# Swapping residues in a nanobody against a MarR family regulator

## The starting design

The starting design was a nanobody (VHH) modelled against a MarR family transcriptional regulator from Thermoprotei. All structures and effects on binding described here came from a structure prediction model's assessment of the interface, not from measurement.

Target sequence: MSREERIVIDYFIKNLSVGEILAVKELRLLHRLEDPTRIIDTLIRKGLLEKGAGCISLSRRVRDIISKRDKL

Starting nanobody, numbered sequentially rather than by an antibody scheme: EVQLVESGGGLVQAGGSLRLSCVASGITDDSLLMAWYRQPPGNERDWVATILGSYTYYADSVKGRFTVSRDNAKNTLYLQMNSLEPEDTATYYCWDHVGNIWGQGTLVTVSS

The predicted pose of the binder on its target:
């Protein structure tokens, strides 16, 4: 498991929907990631994050799991 | 490619403790989302606990008694079960989001 991937996923657990520009800036500056965009793209491909309307958020599947809505 | 193997089940008296292990092999570096489920005899499979990144989530029935954790160096997911009760009797399954796969299960029997 990538340490950088964990940092990014934890960021979006705490900040459920964030503008892409702000998210990349905060991940780079406050969380010291060299290339947050690459990690975000990786997590989108894995189905953990999604993009929409200039924002990045946890995917719907993940949000359902952490809200206890995924009963299966 | 990914394989999950649960272990650590057995027979234990009520009030006792067990630690279950789930060893993941194959392409496991992506396993940010894993979970434990259980299937009591004659019943449907129920969610027990989830680990996502650094965060953990628990079903109300096990909150305060069970702890899920992960050892990234060993690619192993753990379930520490304390204060076990007869209703915890079930086959416990590990699940991994990346492969959407389950292990074979490990049986936990709690006697009074």
């Amino acid at each position: 498991m990538s340490r950088e991937e964990r940092i990014v996923i934890d960021y979006f657990i705490k900040n459920l929907s964030v503008g892409e520009i702000l998210a990349v800036k905060e991940l780079r500056l406050l969380h010291r990631l060299e290339d947050p965009t690459r990690i975000i793209d990786t997590l989108i491909r894995k189905g953990l994050l999604e993009k929409g309307a200039g924002c990045i958020s946890l995917s719907r599947r993940v949000r359902d799991i952490i809200s206890k809505r995924d009963k299966l | 490619e990914v394989q999950l193997v649960e272990s650590g089940g057995g027979l234990v008296q009520a009030g006792g403790s067990l630690r279950l292990s789930c060893v993941a092999s194959g392409i496991t570096d992506d396993s940010l989302l894993m979970a434990w489920y259980r299937q009591p005899p004659g019943n449907e499979r129920d969610w027990v606990a989830t680990i996502l990144g650094s965060y953990t989530y628990y079903a109300d029935s096990v909150k305060g008694r069970f702890t899920v954790s992960r050892d990234n160096a060993k690619n192993t997911l753990y379930l520490q079960m304390n204060s076990l009760e007869p209703e915890d009797t079930a086959t416990y399954y590990c699940w991994d989001h990346v492969g959407n796969i389950w292990g074979q299960g490990t049986l936990v029997t709690v006697s009074s």

In the binder's CDR1, L32 lay against target M1, E5, R6, I9 and L48, with L33 also touching L48. CDR2 followed the target's first helix: L52 covered I9 and I13, S54 hydrogen-bonded to D10, and Y55 rested on D10 and I13. Binder T50 and Y57 reached target I65 and I66, respectively. In CDR3, H97 touched target L48 and hydrogen-bonded to the backbone of K46.

Each candidate was built from and compared with the reference, the best design up to that point.

## D29L/Y55R

D29L/Y55R ranked far worse, and the model could not place it reliably. In CDR1, D29 had only grazed target E5, while Y55 in CDR2 had covered target D10 and I13. Arginine might pair with D10 but is a poor substitute for a ring against isoleucine. Either swap could have been responsible.

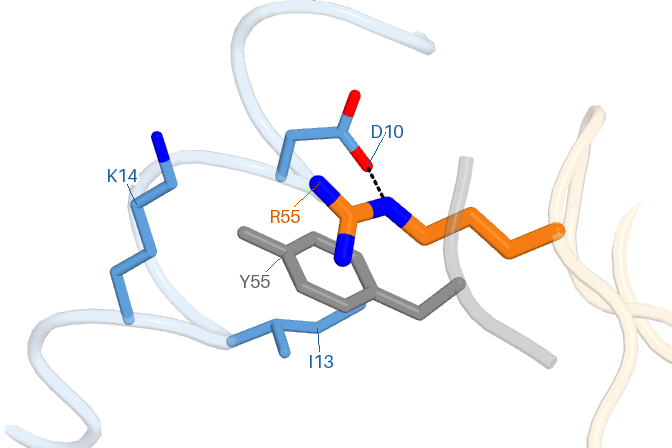
Y55R near target D10, I13 and K14, with the old side chain gray, the new one orange and target residues blue. Throughout, dashed lines are the polar contacts of just the one model drawn; a bond that most other predictions lack is treated as absent in the text.

## L32Y/L33M/T50S

The predicted effect of L32Y/L33M/T50S was negative, with no dependable pose. The CDR1 leucines had shared target L48, and T50 in CDR2 had touched target I65. Tyrosine may have crowded the space around target M1 and I9, and serine offers less nonpolar surface, but the swaps were not separated.

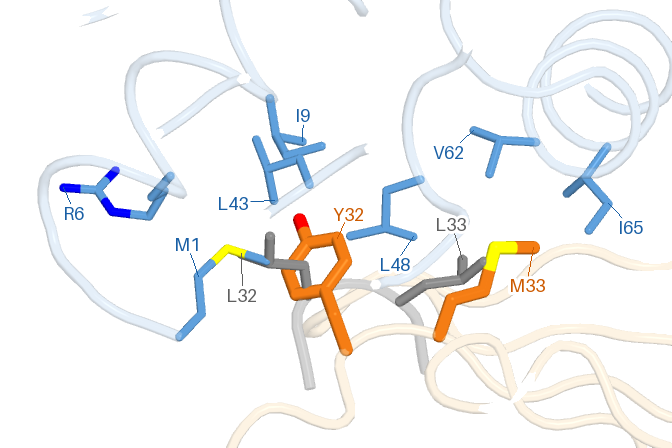
L32Y and L33M with target M1, I9, L48 and V62.

## D30L/L32P

D30L/L32P ranked better and became the reference. Binder D30 had sat loosely near target E5 and K46, whereas L30 formed a backbone-to-backbone hydrogen bond with target M1. P32 kept target M1, I9 and L48 while giving up E5 and R6. Binder D29 also gained contact with M1, and V98 with K46. Proline's rigidity and the removal of an acid near E5 may both have helped settle CDR1.

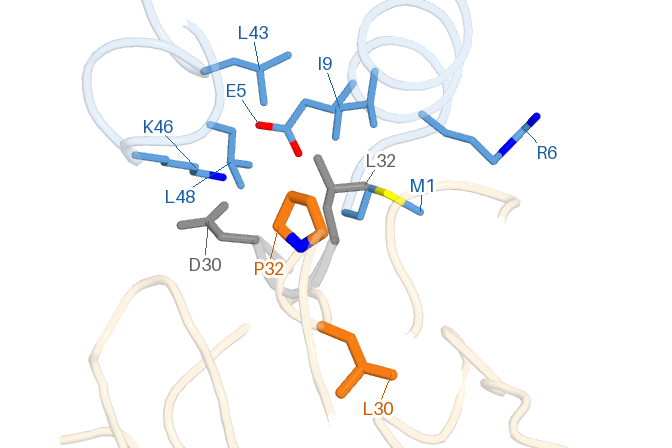
L32P and D30L with target M1, E5, I9 and L48.

## S54G/Y57K

The CDR2 pair S54G/Y57K was predicted to bind more weakly. Glycine kept the backbone hydrogen bond to target D10 but lost the one from serine's hydroxyl. K57 hydrogen-bonded to the backbone of target I66, where tyrosine had offered a broad nonpolar face. Binder Y55 also lost contact with D10.

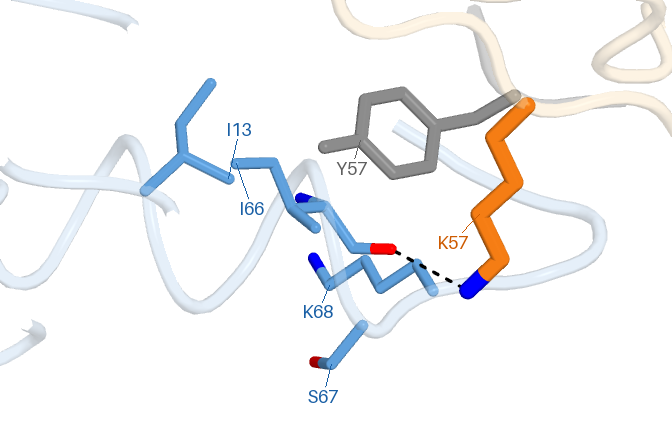
Y57K near target I13, I66 and K68.

## L30I/Y57K

L30I/Y57K also ranked worse. Binder I30 preserved the backbone bond to target M1, and K57 left target I66 for a salt bridge with D70. Again, binder Y55 came away from D10. Y57K was common to both candidates, suggesting that a ring on I66 was worth more than either polar contact, although it was never tested alone.

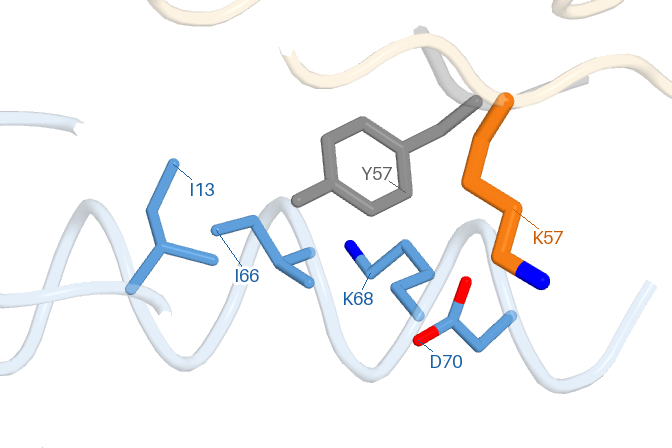
Y57K near target I66, K68 and D70.

## L30F/S54T

For L30F/S54T, the predicted effect was strongly negative. Binder F30 kept the backbone bond to target M1. T54 retained serine's hydrogen bonds to target D10 and added packing against R6 and D10, while binder Y57 gained target R69. These contacts did not explain the drop.

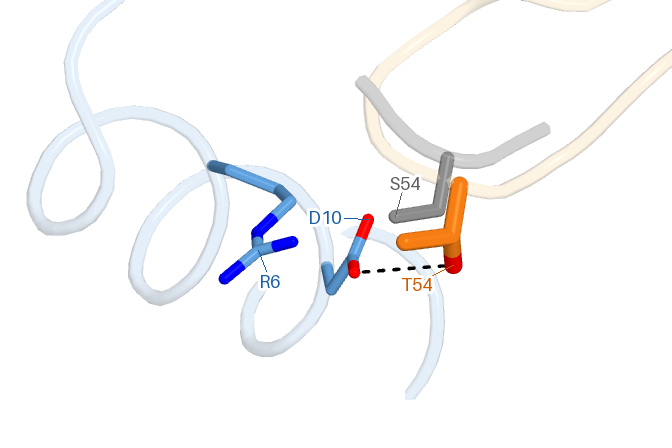
S54T beside target R6 and D10.

## S54G/T56K/H97F

S54G/T56K/H97F was predicted to bind more tightly and was carried forward. In CDR3, H97 had been touching target G47 and L48; F97 kept these and extended to R61, V62 and I65, a largely nonpolar patch well suited to a phenyl ring. Binder G54 lacked the side-chain bond to target D10, position 56 had no steady contact before or after, and D29 lost its packing against M1. F97 was the likeliest contributor, though it was not isolated.

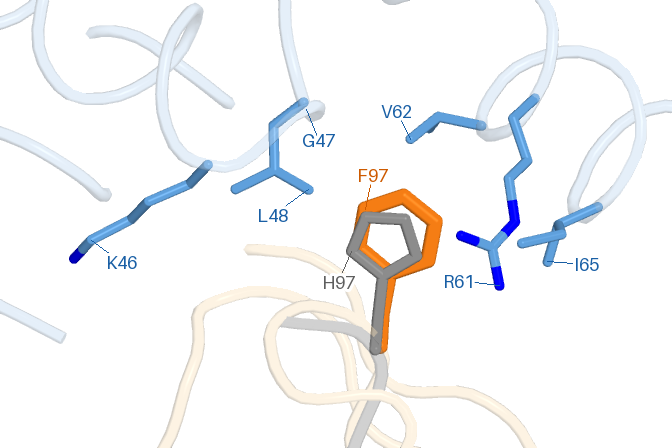
H97F with target G47, L48, R61, V62 and I65.

## L52N

Alone, L52N ranked far worse and left the pose uncertain. This CDR2 leucine had lain against target I9, I13 and I66. Isoleucine side chains offer an amide no hydrogen-bond partners, so burying asparagine there was probably costly.

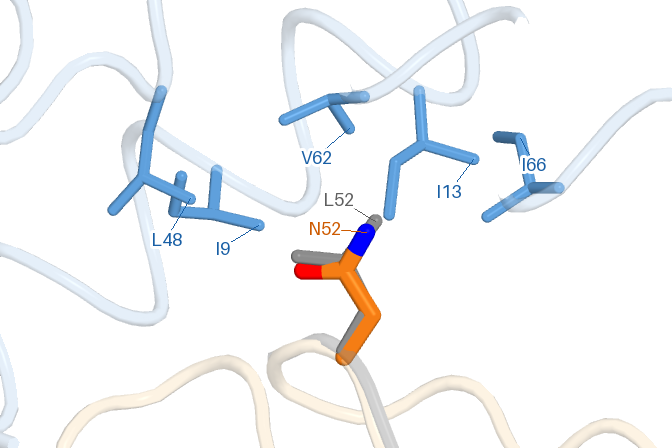
L52N, overlaid on the reference pose, with target I9, I13 and I66.

## G99Y

G99Y was predicted to be helpful and joined the reference. Neither residue at this CDR3 position touched the target steadily. Elsewhere, binder D29 regained target M1 and came close to the like-charged E5. The contacts gave no clear explanation, though replacing a flexible glycine may have steadied the loop.

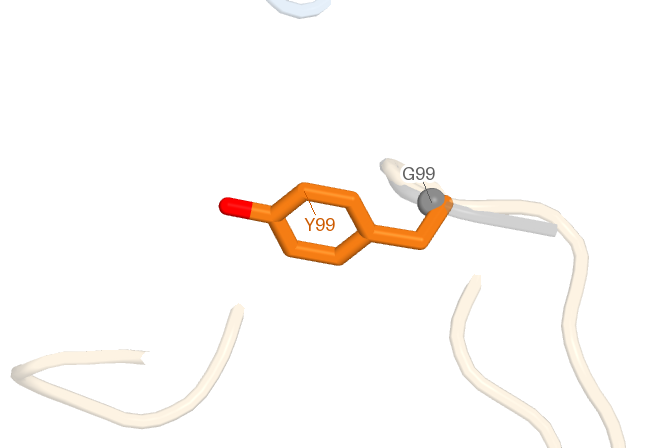
G99Y, with no target residue close enough to be drawn.

## L52V

L52V was predicted to be harmless, ranking about the same, and the reference kept leucine. The shorter valine held target I13 but no longer reached I9 or I66. Taken with L52N, this suggested that nonpolar character mattered more here than reach.

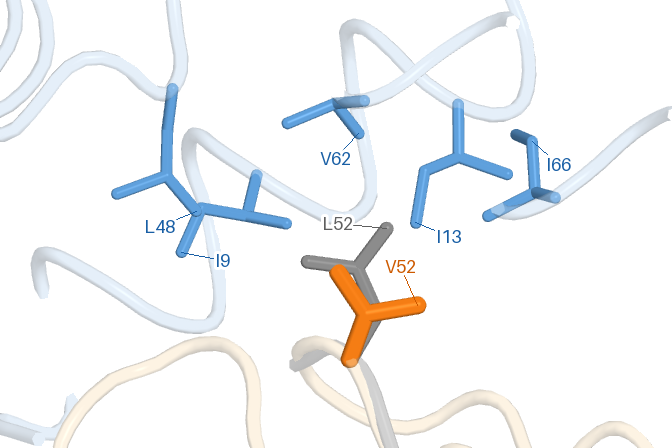
L52V with target I9, I13 and I66.

## D29S/G53D

D29S/G53D was predicted to be very harmful, and no reliable placement emerged. Binder D29 had touched target M1 and hydrogen-bonded to its backbone. G53 in CDR2 had skimmed target M1, R6, I9 and D10, so aspartate there may have forced a charge against I9 and near the acidic D10. Losing D29 could also have contributed.

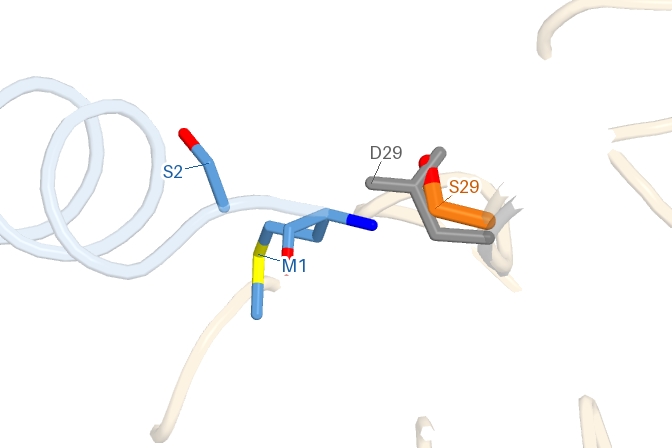
D29S, overlaid on the reference pose, beside target M1 and S2.

## G53A/G54S

The predicted effect of G53A/G54S was positive, making it the new reference. Alanine's methyl group settled against target R6 and I9, where glycine had made only glancing contact, and the returning serine restored the side-chain hydrogen bond to target D10. These gains apparently outweighed binder L52 losing target I66 and Y55 losing K14, though the credit could not be divided.

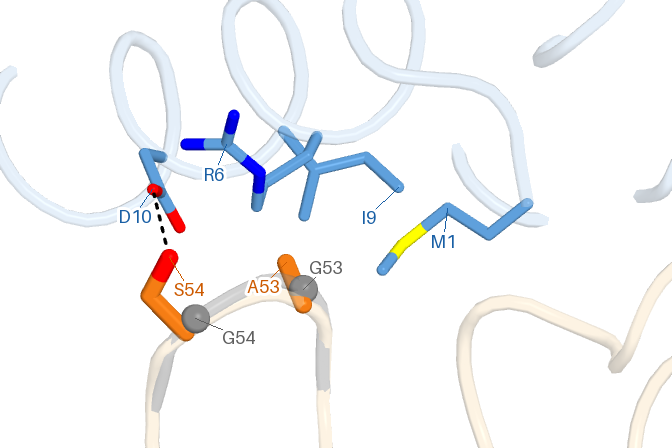
G53A and G54S with target M1, R6, I9 and D10.

## D29E/Y58P/F97L

D29E/Y58P/F97L ranked worse. Binder L97 made a backbone hydrogen bond to target R61 but lacked phenylalanine's spread across the nonpolar patch, and L33 lost target V62. E29 kept only a hydrogen bond to the M1 backbone, while P58 gave up tyrosine's faint contact with target D70. New contacts from binder Y55 to K14 and V98 to L48 apparently did not compensate.

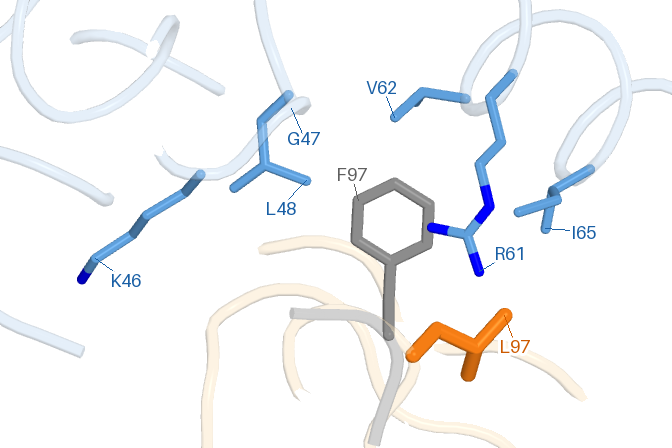
F97L with target G47, L48, R61, V62 and I65.

## D29E

By itself, D29E had an essentially neutral predicted effect and was not retained. Like aspartate, glutamate touched target M1, hydrogen-bonded to the backbone of M1 and S2, and stayed near E5. This pointed toward F97L or Y58P as the source of the previous candidate's decline.

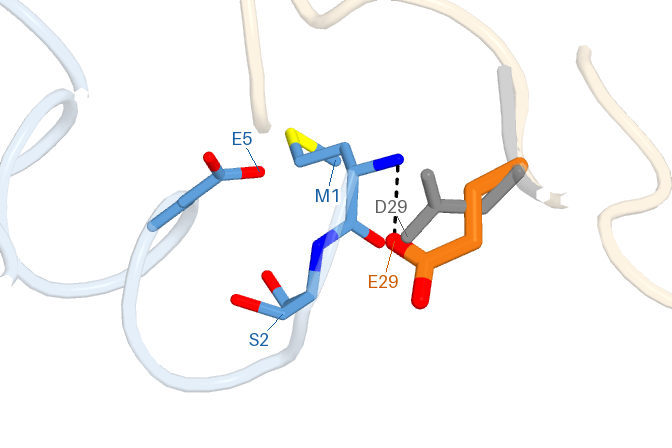
D29E beside target M1, S2 and E5.

## L33G/F97D

L33G/F97D was predicted to bind much more weakly, and the model found no convincing pose. Binder L33 and F97 had both covered target L48 and V62. Glycine removed one nonpolar side chain and aspartate replaced the other with a charge, probably leaving that patch without a suitable partner, despite the nearby target R61.

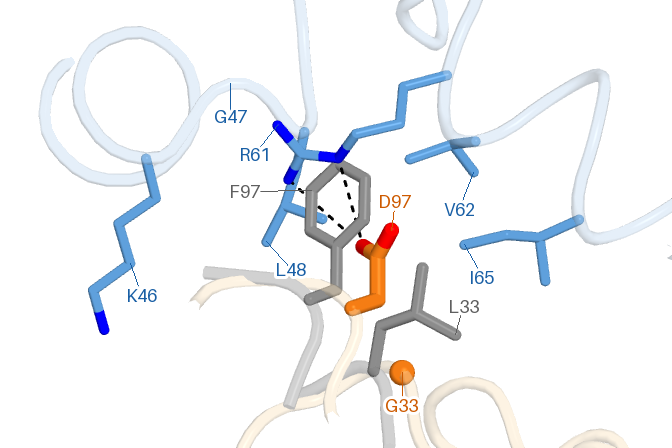
F97D and L33G with target L48, R61, V62 and I65.

## S54K/Y58R

The predicted effect of S54K/Y58R was negative. Binder K54 traded serine's hydrogen bonds for a salt bridge with target D10, but also approached the positive K14. R58 only brushed target R69 and D70. Binder A53 shifted from target R6 to M1, and framework R70 lost M1. The long lysine may have disturbed CDR2's close fit, though R58 could share the blame.

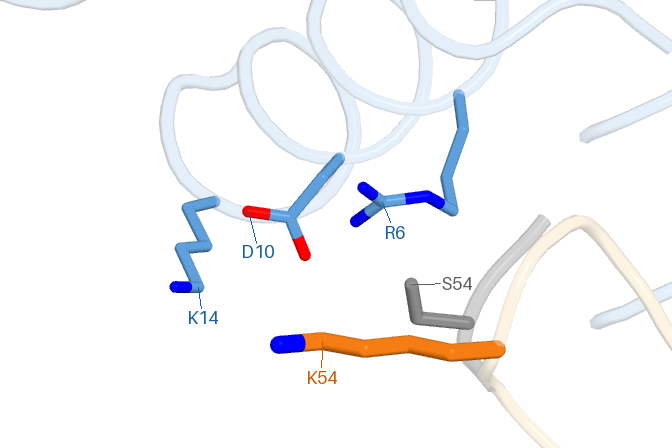
S54K with target R6, D10 and K14.

## The final design

The best design overall came from the G53A/G54S candidate. Relative to the start, it carried D30L/L32P/G53A/T56K/H97F/G99Y, with serine restored at position 54. It ranked far better than the starting nanobody, and its interface was predicted with confidence.

Final sequence: EVQLVESGGGLVQAGGSLRLSCVASGITDLSPLMAWYRQPPGNERDWVATILASYKYYADSVKGRFTVSRDNAKNTLYLQMNSLEPEDTATYYCWDFVYNIWGQGTLVTVSS

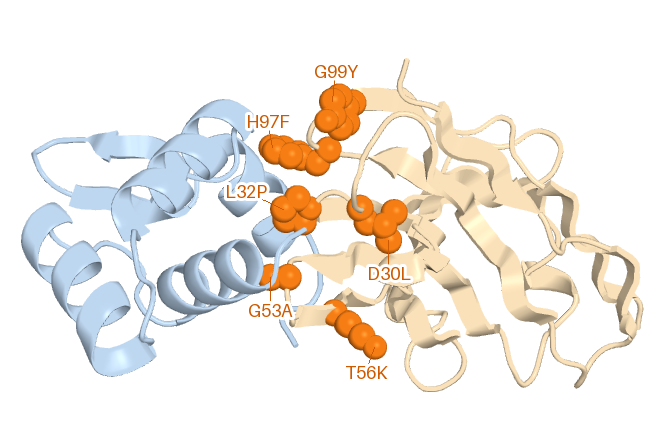
The whole final complex, with the target pale blue, the binder pale orange and side chains that differ from the start as orange spheres.

## What this target wants

The predictions favored nonpolar cover over the target's I9, I13, L48, V62, I65 and I66. On the binder, that meant phenylalanine at 97, compact proline at 32, leucine at 33, and leucine or valine at 52. Tyrosines at 55 and 57 covered target I13 and I66.

Along the target's first helix, the favored pairing was a small alanine at binder 53 with a serine at 54 that hydrogen-bonded to D10. At the target's N-terminus, the model accepted either acidic residue at binder 29 and favored designs with leucine at 30, whose backbone bonded to M1. Tyrosine at 99 improved the prediction without steady contact.

The clearest thing to avoid was polar asparagine at binder 52. Candidates with new charges at 53, 54, 55, 57 or 97 also ranked worse, even when a salt bridge formed, as did the one combining phenylalanine at 30 with threonine at 54. Those warnings came from combined swaps, so they were less certain for any single position.